Biochemist: The target is a DUF6082 family protein from Streptomyces: MQLLKANQLICTLSLRDRLGFVRDGDLPFFASMVMSSDVCRRYWNRFGDLRAQEAEGNERAEHFTRVLDQAARSHPQAQTTAA

The starting binder is this nanobody: QVQLQESGGGLVQAGSSLRLACAATGSIFSIAVMGWYRQAPGKQRGMVAIISSSGLAAYADSVKGRFTISRDNAKNTVYLQMNSLKPEDTATYYCHAWVSYSYYGRYYYDNYWGQGTQVTVSS

Predicted complex (target, then binder):
């Protein structure tokens, strides 16, 4: 399982965002690329809530976690029975 | 109110080309990440192609080299040029717009989906 590599990728994007190297309009693009990966979506399903809790009180970090969460939800898992 | 309207789908033979268009209403198109997603019966919806407001594009591996996404900000329209179509490309294709912006210090997150256009590729 490649969950460590998914964590490294997401942390790298987070760092680039914090340093101002990611425009607000481009963060959804990069988040969507990341979440097109099954491994990254599995990582987010397990650790996304923890990362959101760690971001509380920091508006920039909260923005980052919300965008990644929305990207993960836009790439649905094989759950076609919910209507 | 933002609405997305897809067009250009149809029934074609393998090896053919189609061009999908998605016209967006509303003032947010120029800052949106636009995309095409597809869903075949019994499958989950998956990304086909996305394009950022600055023109960066990314593609699913299964369509690289065959599909091209582009946007025309003056017409508030995103296109998907689909070449060398295969039966496995058969799906409903959905336009997607995603906006993340700040206004008076608050972050806003809006997602919009079109109703879909059917693409059927016969062998």
């Amino acid at each position: 399982m490649q969950l460590l590599k998914a964590n490294q990728l997401i942390c790298t994007l987070s760092l680039r965002d914090r340093l101002g190297f990611v425009r607000d309009g481009d963060l959804p693009f990069f988040a969507s690329m990341v979440m097109s990966s099954d491994v990254c979506r599995r990582y987010w399903n397990r650790f996304g809530d923890l990362r959101a809790q760690e971001a509380e009180g920091n508006e920039r970090a909260e923005h980052f976690t919300r965008v990644l969460d929305q990207a993960a939800r836009s790439h649905p898992q094989a759950q076609t029975t919910a209507a | 109110q933002v609405q997305l309207q897809e067009s250009g789908g149809g029934l074609v033979q393998a090896g053919s080309s189609l061009r999908l268009a998605c016209a967006a209403t509303g003032s947010i198109f120029s800052i949106a990440v636009m995309g095409w997603y597809r869903q075949a019966p019994g499958k989950q919806r998956g990304m086909v192609a996305i394009i950022s407001s600055s023109g960066l594009a990314a593609y699913a591996d299964s369509v690289k080299g065959r599909f091209t996404i582009s946007r025309d900000n003056a017409k508030n329209t995103v296109y998907l040029q689909m070449n060398s179509l295969k039966p496995e490309d058969t799906a409903t294709y959905y336009c997607h717009a995603w906006v993340s912006y700040s206004y008076y210090g608050r972050y806003y997150y809006d997602n919009y989906w079109g109703q879909g256009t059917q693409v059927t590729v016969s062998s």

Structural biologist: Every structure and binding outcome here is a prediction from a modelled interface, not a measurement.

Biochemist: Numbering sequentially along each chain, the first design changes binder Ser52, in CDR2, which rests against target Phe29. Is S52A worth pursuing for binding?

Structural biologist: Not for binding, which is predicted to be unchanged. Ala52 still meets Phe29, so the hydroxyl seems dispensable, and binder Ser102 gains a hydrogen bond to target Asp24. The starting nanobody remains the template, our best design so far.

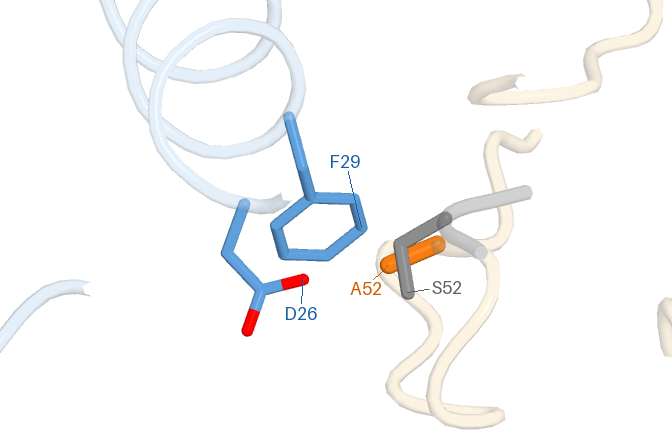
S52A beside target Asp26 and Phe29, with the old side chain gray, the new one orange and target residues blue. Here and below, any dashes link polar atoms that lie close in one sampled model; only those that persist from model to model count as bonds in the text.

Biochemist: Binder Gly105, in CDR3, only grazes target Glu59. Is G105K enhancing, neutral or detrimental for affinity?

Structural biologist: Neutral, as computed, so it isn't kept. Lysine could pair with Glu59 but stays at its fringe, apparently too far out for a salt bridge. Binder Ser102 gains hydrogen bonding to target Asp24, again without evident benefit.

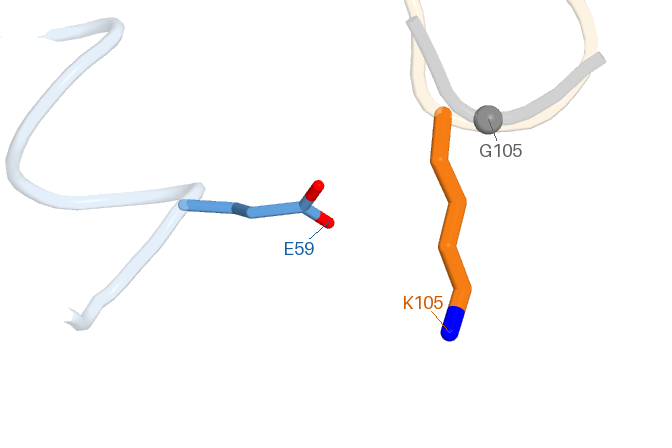
G105K with target Glu59.

Biochemist: Binder Ser53, in CDR2, brushes target Arg23 and Asp26. Is S53A likely to make the binder stickier?

Structural biologist: No, predicted binding is unchanged, and the template stays. Ala53 brushes just Asp26, while a hydrogen bond to target His63 passes from binder Ser100 to Tyr109. So peripheral a serine probably has little to lose.

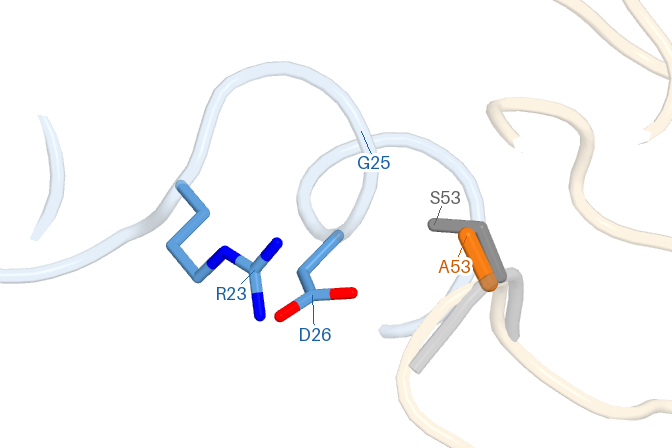
S53A with target Arg23, Gly25 and Asp26.

Biochemist: Binder Ile50, in CDR2, lies against target Phe29. With I50N, would the complex be more or less stable?

Structural biologist: Less stable, by prediction, so isoleucine stays. The variant can't be placed reliably, leaving its contacts unknown. My inference is that a polar amide is a poor substitute for hydrocarbon beside that aromatic ring.

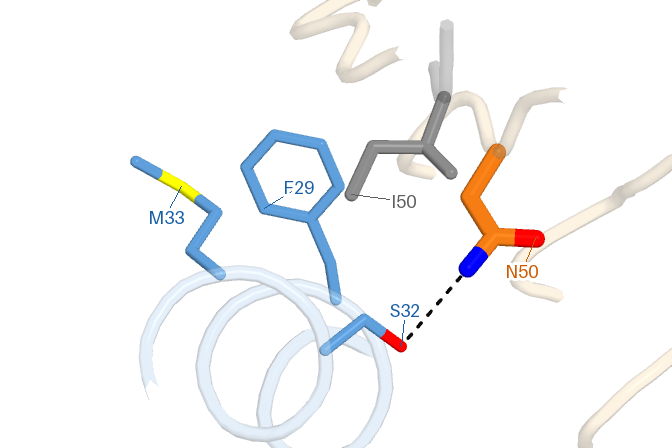
I50N with target Phe29, Ser32 and Met33.

Biochemist: In CDR2, binder Leu56 touches target Phe29. In CDR3, Tyr107 touches target Glu59 and His63, and Tyr109 covers target His63, Arg66, Val67 and Gln70. How would L56R, Y107F and Y109A together change the interaction?

Structural biologist: They aren't expected to change it, and none is kept. Arg56 reaches target Phe29 and Phe30, and Phe107 adds target Arg60 to the tyrosine's partners. Ala109 only skims His63, Val67 and Gln70, while binder Ser100 gains a hydrogen bond to the backbone of target Asp24. Gains may offset the lost ring, but this design can't separate the effects.

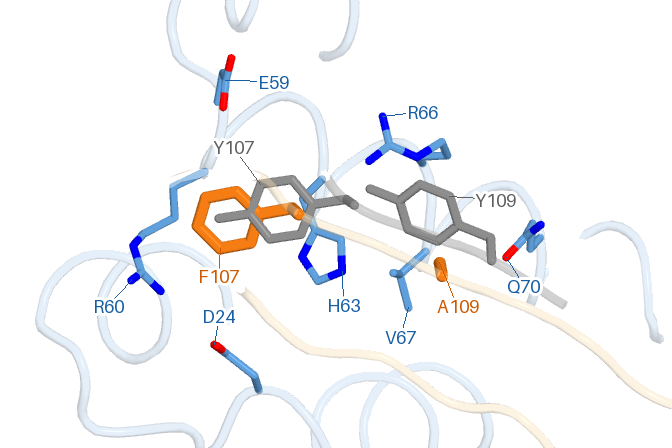
Y107F and Y109A with target residues including Glu59, Arg60, His63, Val67 and Gln70.

Biochemist: Back to binder Leu56, against target Phe29. Is L56V worth pursuing?

Structural biologist: Not for binding; the prediction is about the same, so leucine remains. Valine still reaches Phe29, suggesting that a shorter hydrophobic side chain suffices. The backbone of binder Ser102 also gains a hydrogen bond to target Asp24.

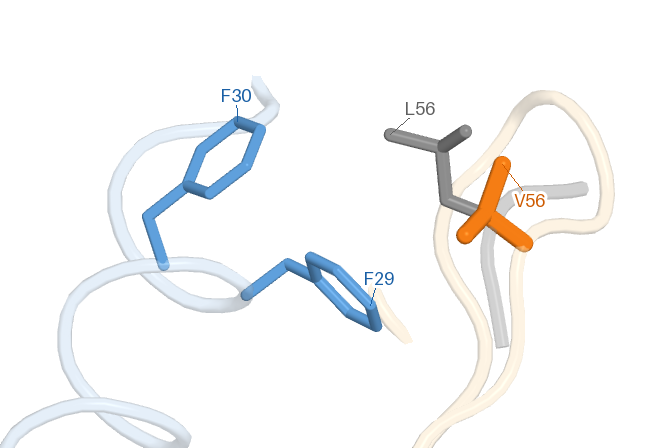
L56V with target Phe29 and Phe30.

Biochemist: Binder Tyr107 leans on target Glu59 and His63. How would you classify the effect of Y107R on affinity?

Structural biologist: Neutral in the model, leaving the template as it is. Arg107 keeps His63 and forms a salt bridge with target Asp24, but leaves Glu59, and binder Ser100 loses contact with target Pro28. The charge pair may merely repay the lost packing.

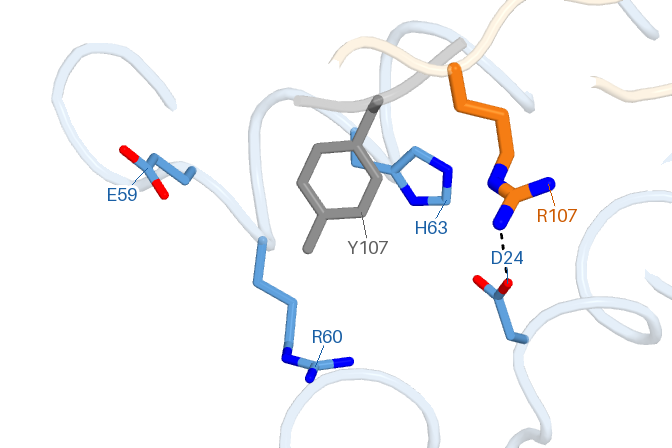
Y107R with target Asp24, Glu59, Arg60 and His63.

Biochemist: The next design combines S30R, Y107K and D110E. Binder Ser30, in CDR1, and Asp110, in CDR3, have no lasting target contact, while Tyr107 meets target Glu59 and His63. Is this likely to be stickier?

Structural biologist: Yes, it's predicted to be stickier, and all three swaps enter the template. Lys107 forms a salt bridge with target Asp24 and lies against His63, which loses its hydrogen bond to binder Ser100. Arg30 and Glu110 find no consistent partner. It's tempting to credit the bridge, but arginine makes one too without a gain, so no single swap can claim the improvement.

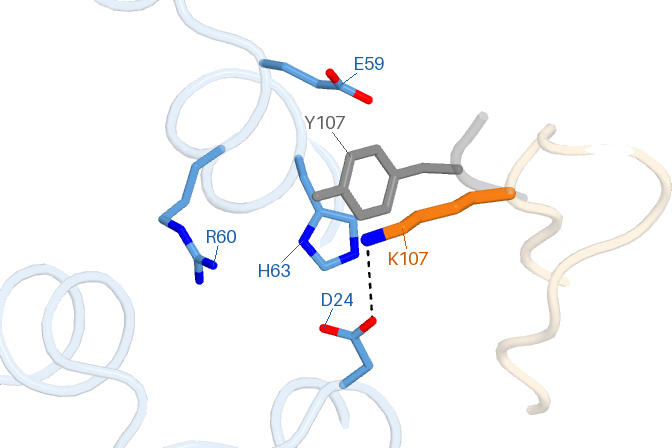
Y107K with target Asp24, Glu59, Arg60 and His63.

Biochemist: Binder Ser52 still sits against target Phe29. If S52I went in, would the complex be more or less stable?

Structural biologist: Less stable, as modelled, so serine stays. Ile52 touches Phe29, but the binder shifts, and its Ile50 loses the contacts it has in this template with target Ser32 and Met33. Binder Lys107 comes near target Arg60, another positive charge, although binder Ser102 gains a hydrogen bond to target Asp24. The branched side chain probably needs more room than the site offers.

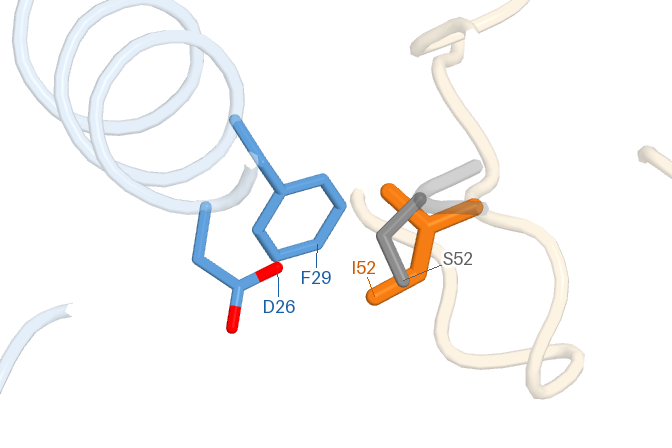
S52I with target Asp26 and Phe29.

Biochemist: How would S52Y, putting a ring on the binder at that same contact with target Phe29, change the interaction?

Structural biologist: It's predicted to weaken it greatly, and the swap is dropped. No trustworthy arrangement emerges to show contacts. Still, with alanine tolerated, isoleucine worse and tyrosine far worse, the series suggests a size limit.

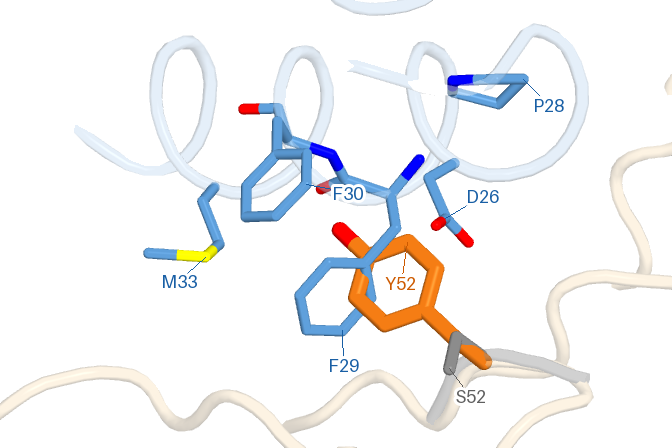
S52Y laid onto the earlier design's pose, with target Asp26, Pro28, Phe29, Phe30 and Met33.

Biochemist: Binder Ile50 nestles against target Phe29, Ser32 and Met33. Is I50W worth pursuing for binding?

Structural biologist: No, it's predicted to bind worse, so the template stands. Its placement is uncertain, but hydrophobicity alone seems insufficient: the broad indole may not fit where isoleucine does.

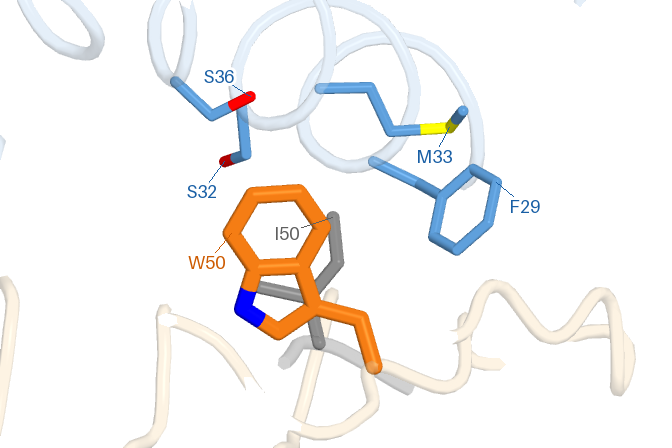
I50W with target Phe29, Ser32, Met33 and Ser36.

Biochemist: Binder Ala57, in CDR2, makes glancing contact with target Phe29. Is A57T enhancing, neutral or detrimental?

Structural biologist: Enhancing for predicted affinity, and it joins the template. Thr57 still only grazes Phe29, while binder Ser100 regains its hydrogen bond to target His63. The local contacts don't explain the gain. Threonine favors extended backbones and might steady this stretch, but that's conjecture.

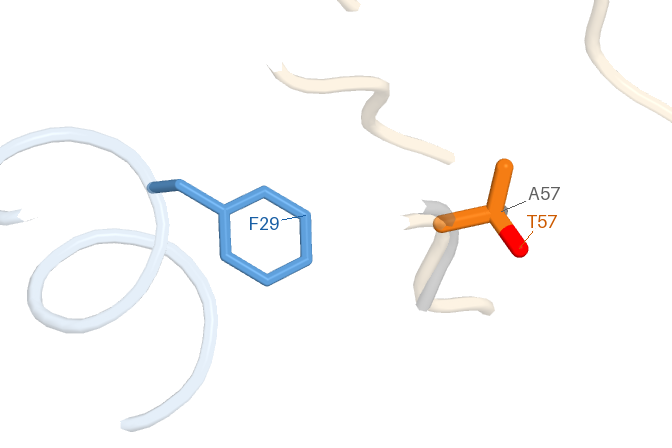
A57T with target Phe29.

Biochemist: Is I50P likely to make the binder stickier, where its Ile50 meets target Phe29, Ser32 and Met33?

Structural biologist: No, it's predicted to be far less sticky, and isoleucine is retained. There's no dependable pose to inspect. Proline removes a backbone hydrogen-bond donor and restricts the chain, so it may distort the strand as well as sacrifice isoleucine's packing.

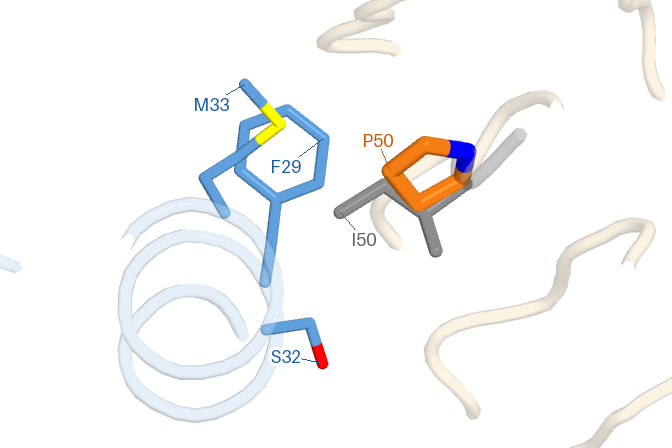
I50P with target Phe29, Ser32 and Met33.

Biochemist: The binder has its own Phe29, in CDR1, with no persistent target contact. With F29S, would the complex be more or less stable?

Structural biologist: Much more stable, by prediction, so this becomes the template. Ser29 doesn't engage the target either, but contacts change elsewhere. Binder Ala32 settles against target Gly25, and binder Ser54 and His96 gain hydrogen bonds to target Asp26 and Ser74, respectively. Binder Ile50 loses target Met33, and binder Ser100 loses target Pro28 and His63. The effect looks indirect: removing a bulky ring may let CDR1 and its neighbors seat differently.

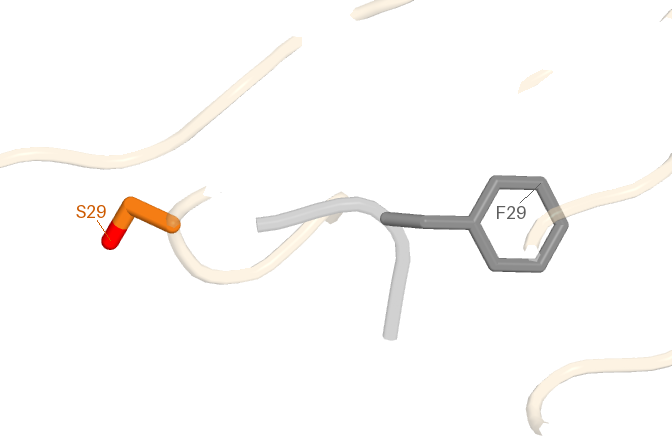
F29S, with the old binder laid onto the new pose and no target residue close enough to draw.

Biochemist: Binder Leu56 now lies across target Phe29 and Phe30. How would L56R alone change the interaction?

Structural biologist: It likely wouldn't, according to the model, so leucine stays. Arg56 keeps both rings and forms a salt bridge with target Asp26, but sits near positively charged target Arg23. Binder Ala32 and Ser54 also lose their new contacts, so gains and costs plausibly cancel.

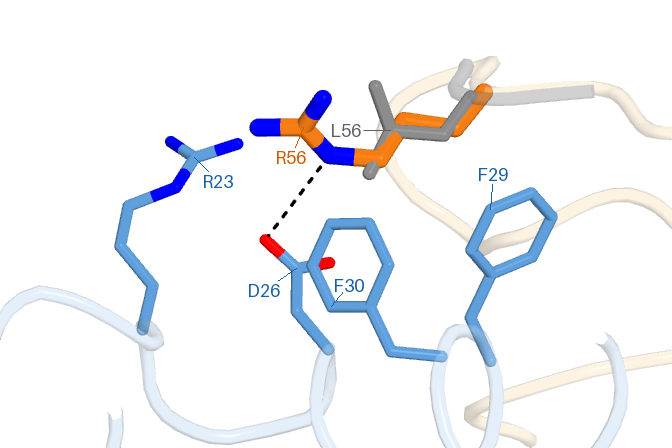
L56R with target Arg23, Asp26, Phe29 and Phe30.

Biochemist: Binder Ser54, in CDR2, hydrogen-bonds to target Asp26. Is S54Y worth pursuing?

Structural biologist: Not for binding, which is computed to be about the same, so it isn't kept. Tyr54 trades the hydrogen bond for packing against target Arg23 and Asp26. Binder Gln39 gains a hydrogen bond to the backbone of target Gln77, while binder Arg106 loses its packing with target Glu59. It looks like an even exchange.

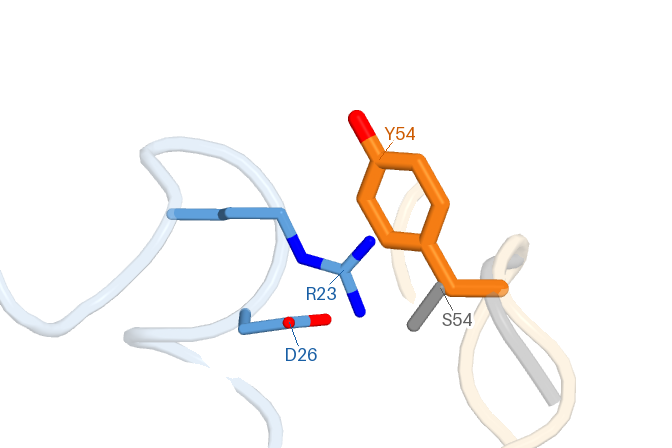
S54Y with target Arg23 and Asp26.

Biochemist: Which design comes out best overall?

Structural biologist: The one carrying F29S, S30R, A57T, Y107K and D110E, predicted to bind far better than the start: QVQLQESGGGLVQAGSSLRLACAATGSISRIAVMGWYRQAPGKQRGMVAIISSSGLTAYADSVKGRFTISRDNAKNTVYLQMNSLKPEDTATYYCHAWVSYSYYGRKYYENYWGQGTQVTVSS

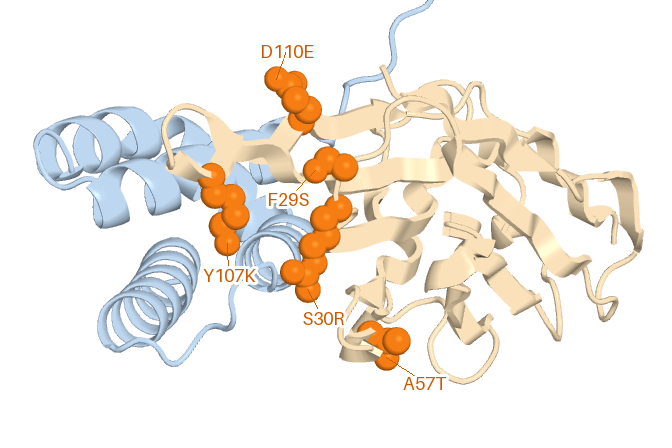
The whole final complex, with the target pale blue, the binder pale orange and side chains that differ from the start as orange spheres.

Biochemist: So what does this target want from a binder?

Structural biologist: The predictions favor compact, mostly hydrophobic side chains around target Phe29, supplied by binder Val33, Ile50, Ser52, Leu56 and Ala58. Position 50 does best with isoleucine among those tried, and 52 with something small, serine or alanine. Position 56 is more forgiving, accepting valine or arginine.

In the confidently modelled final interface, binder Trp98 and Tyr109 lay their rings against target Pro28 and Val67, while positively charged Arg106 and Lys107 pair with target Glu59 and Asp24. Polar binder residues Ser54, His96 and Asn111 hydrogen-bond to target Asp26, Ser74 and Gln70. The binder's framework contributes too, with Tyr37, Gln39, Gln44, Arg45 and Trp113 along the target loop from Ser74 to Gln77. Most of these positions are never varied, so their importance is inferred from contacts.

The predictions also favor serine at binder position 29 and threonine at 57, despite little or no direct contact, so look beyond the residues that grip the target. They argue against asparagine, tryptophan or proline at 50, bulk at 52, and counting on a new salt bridge that costs existing contacts.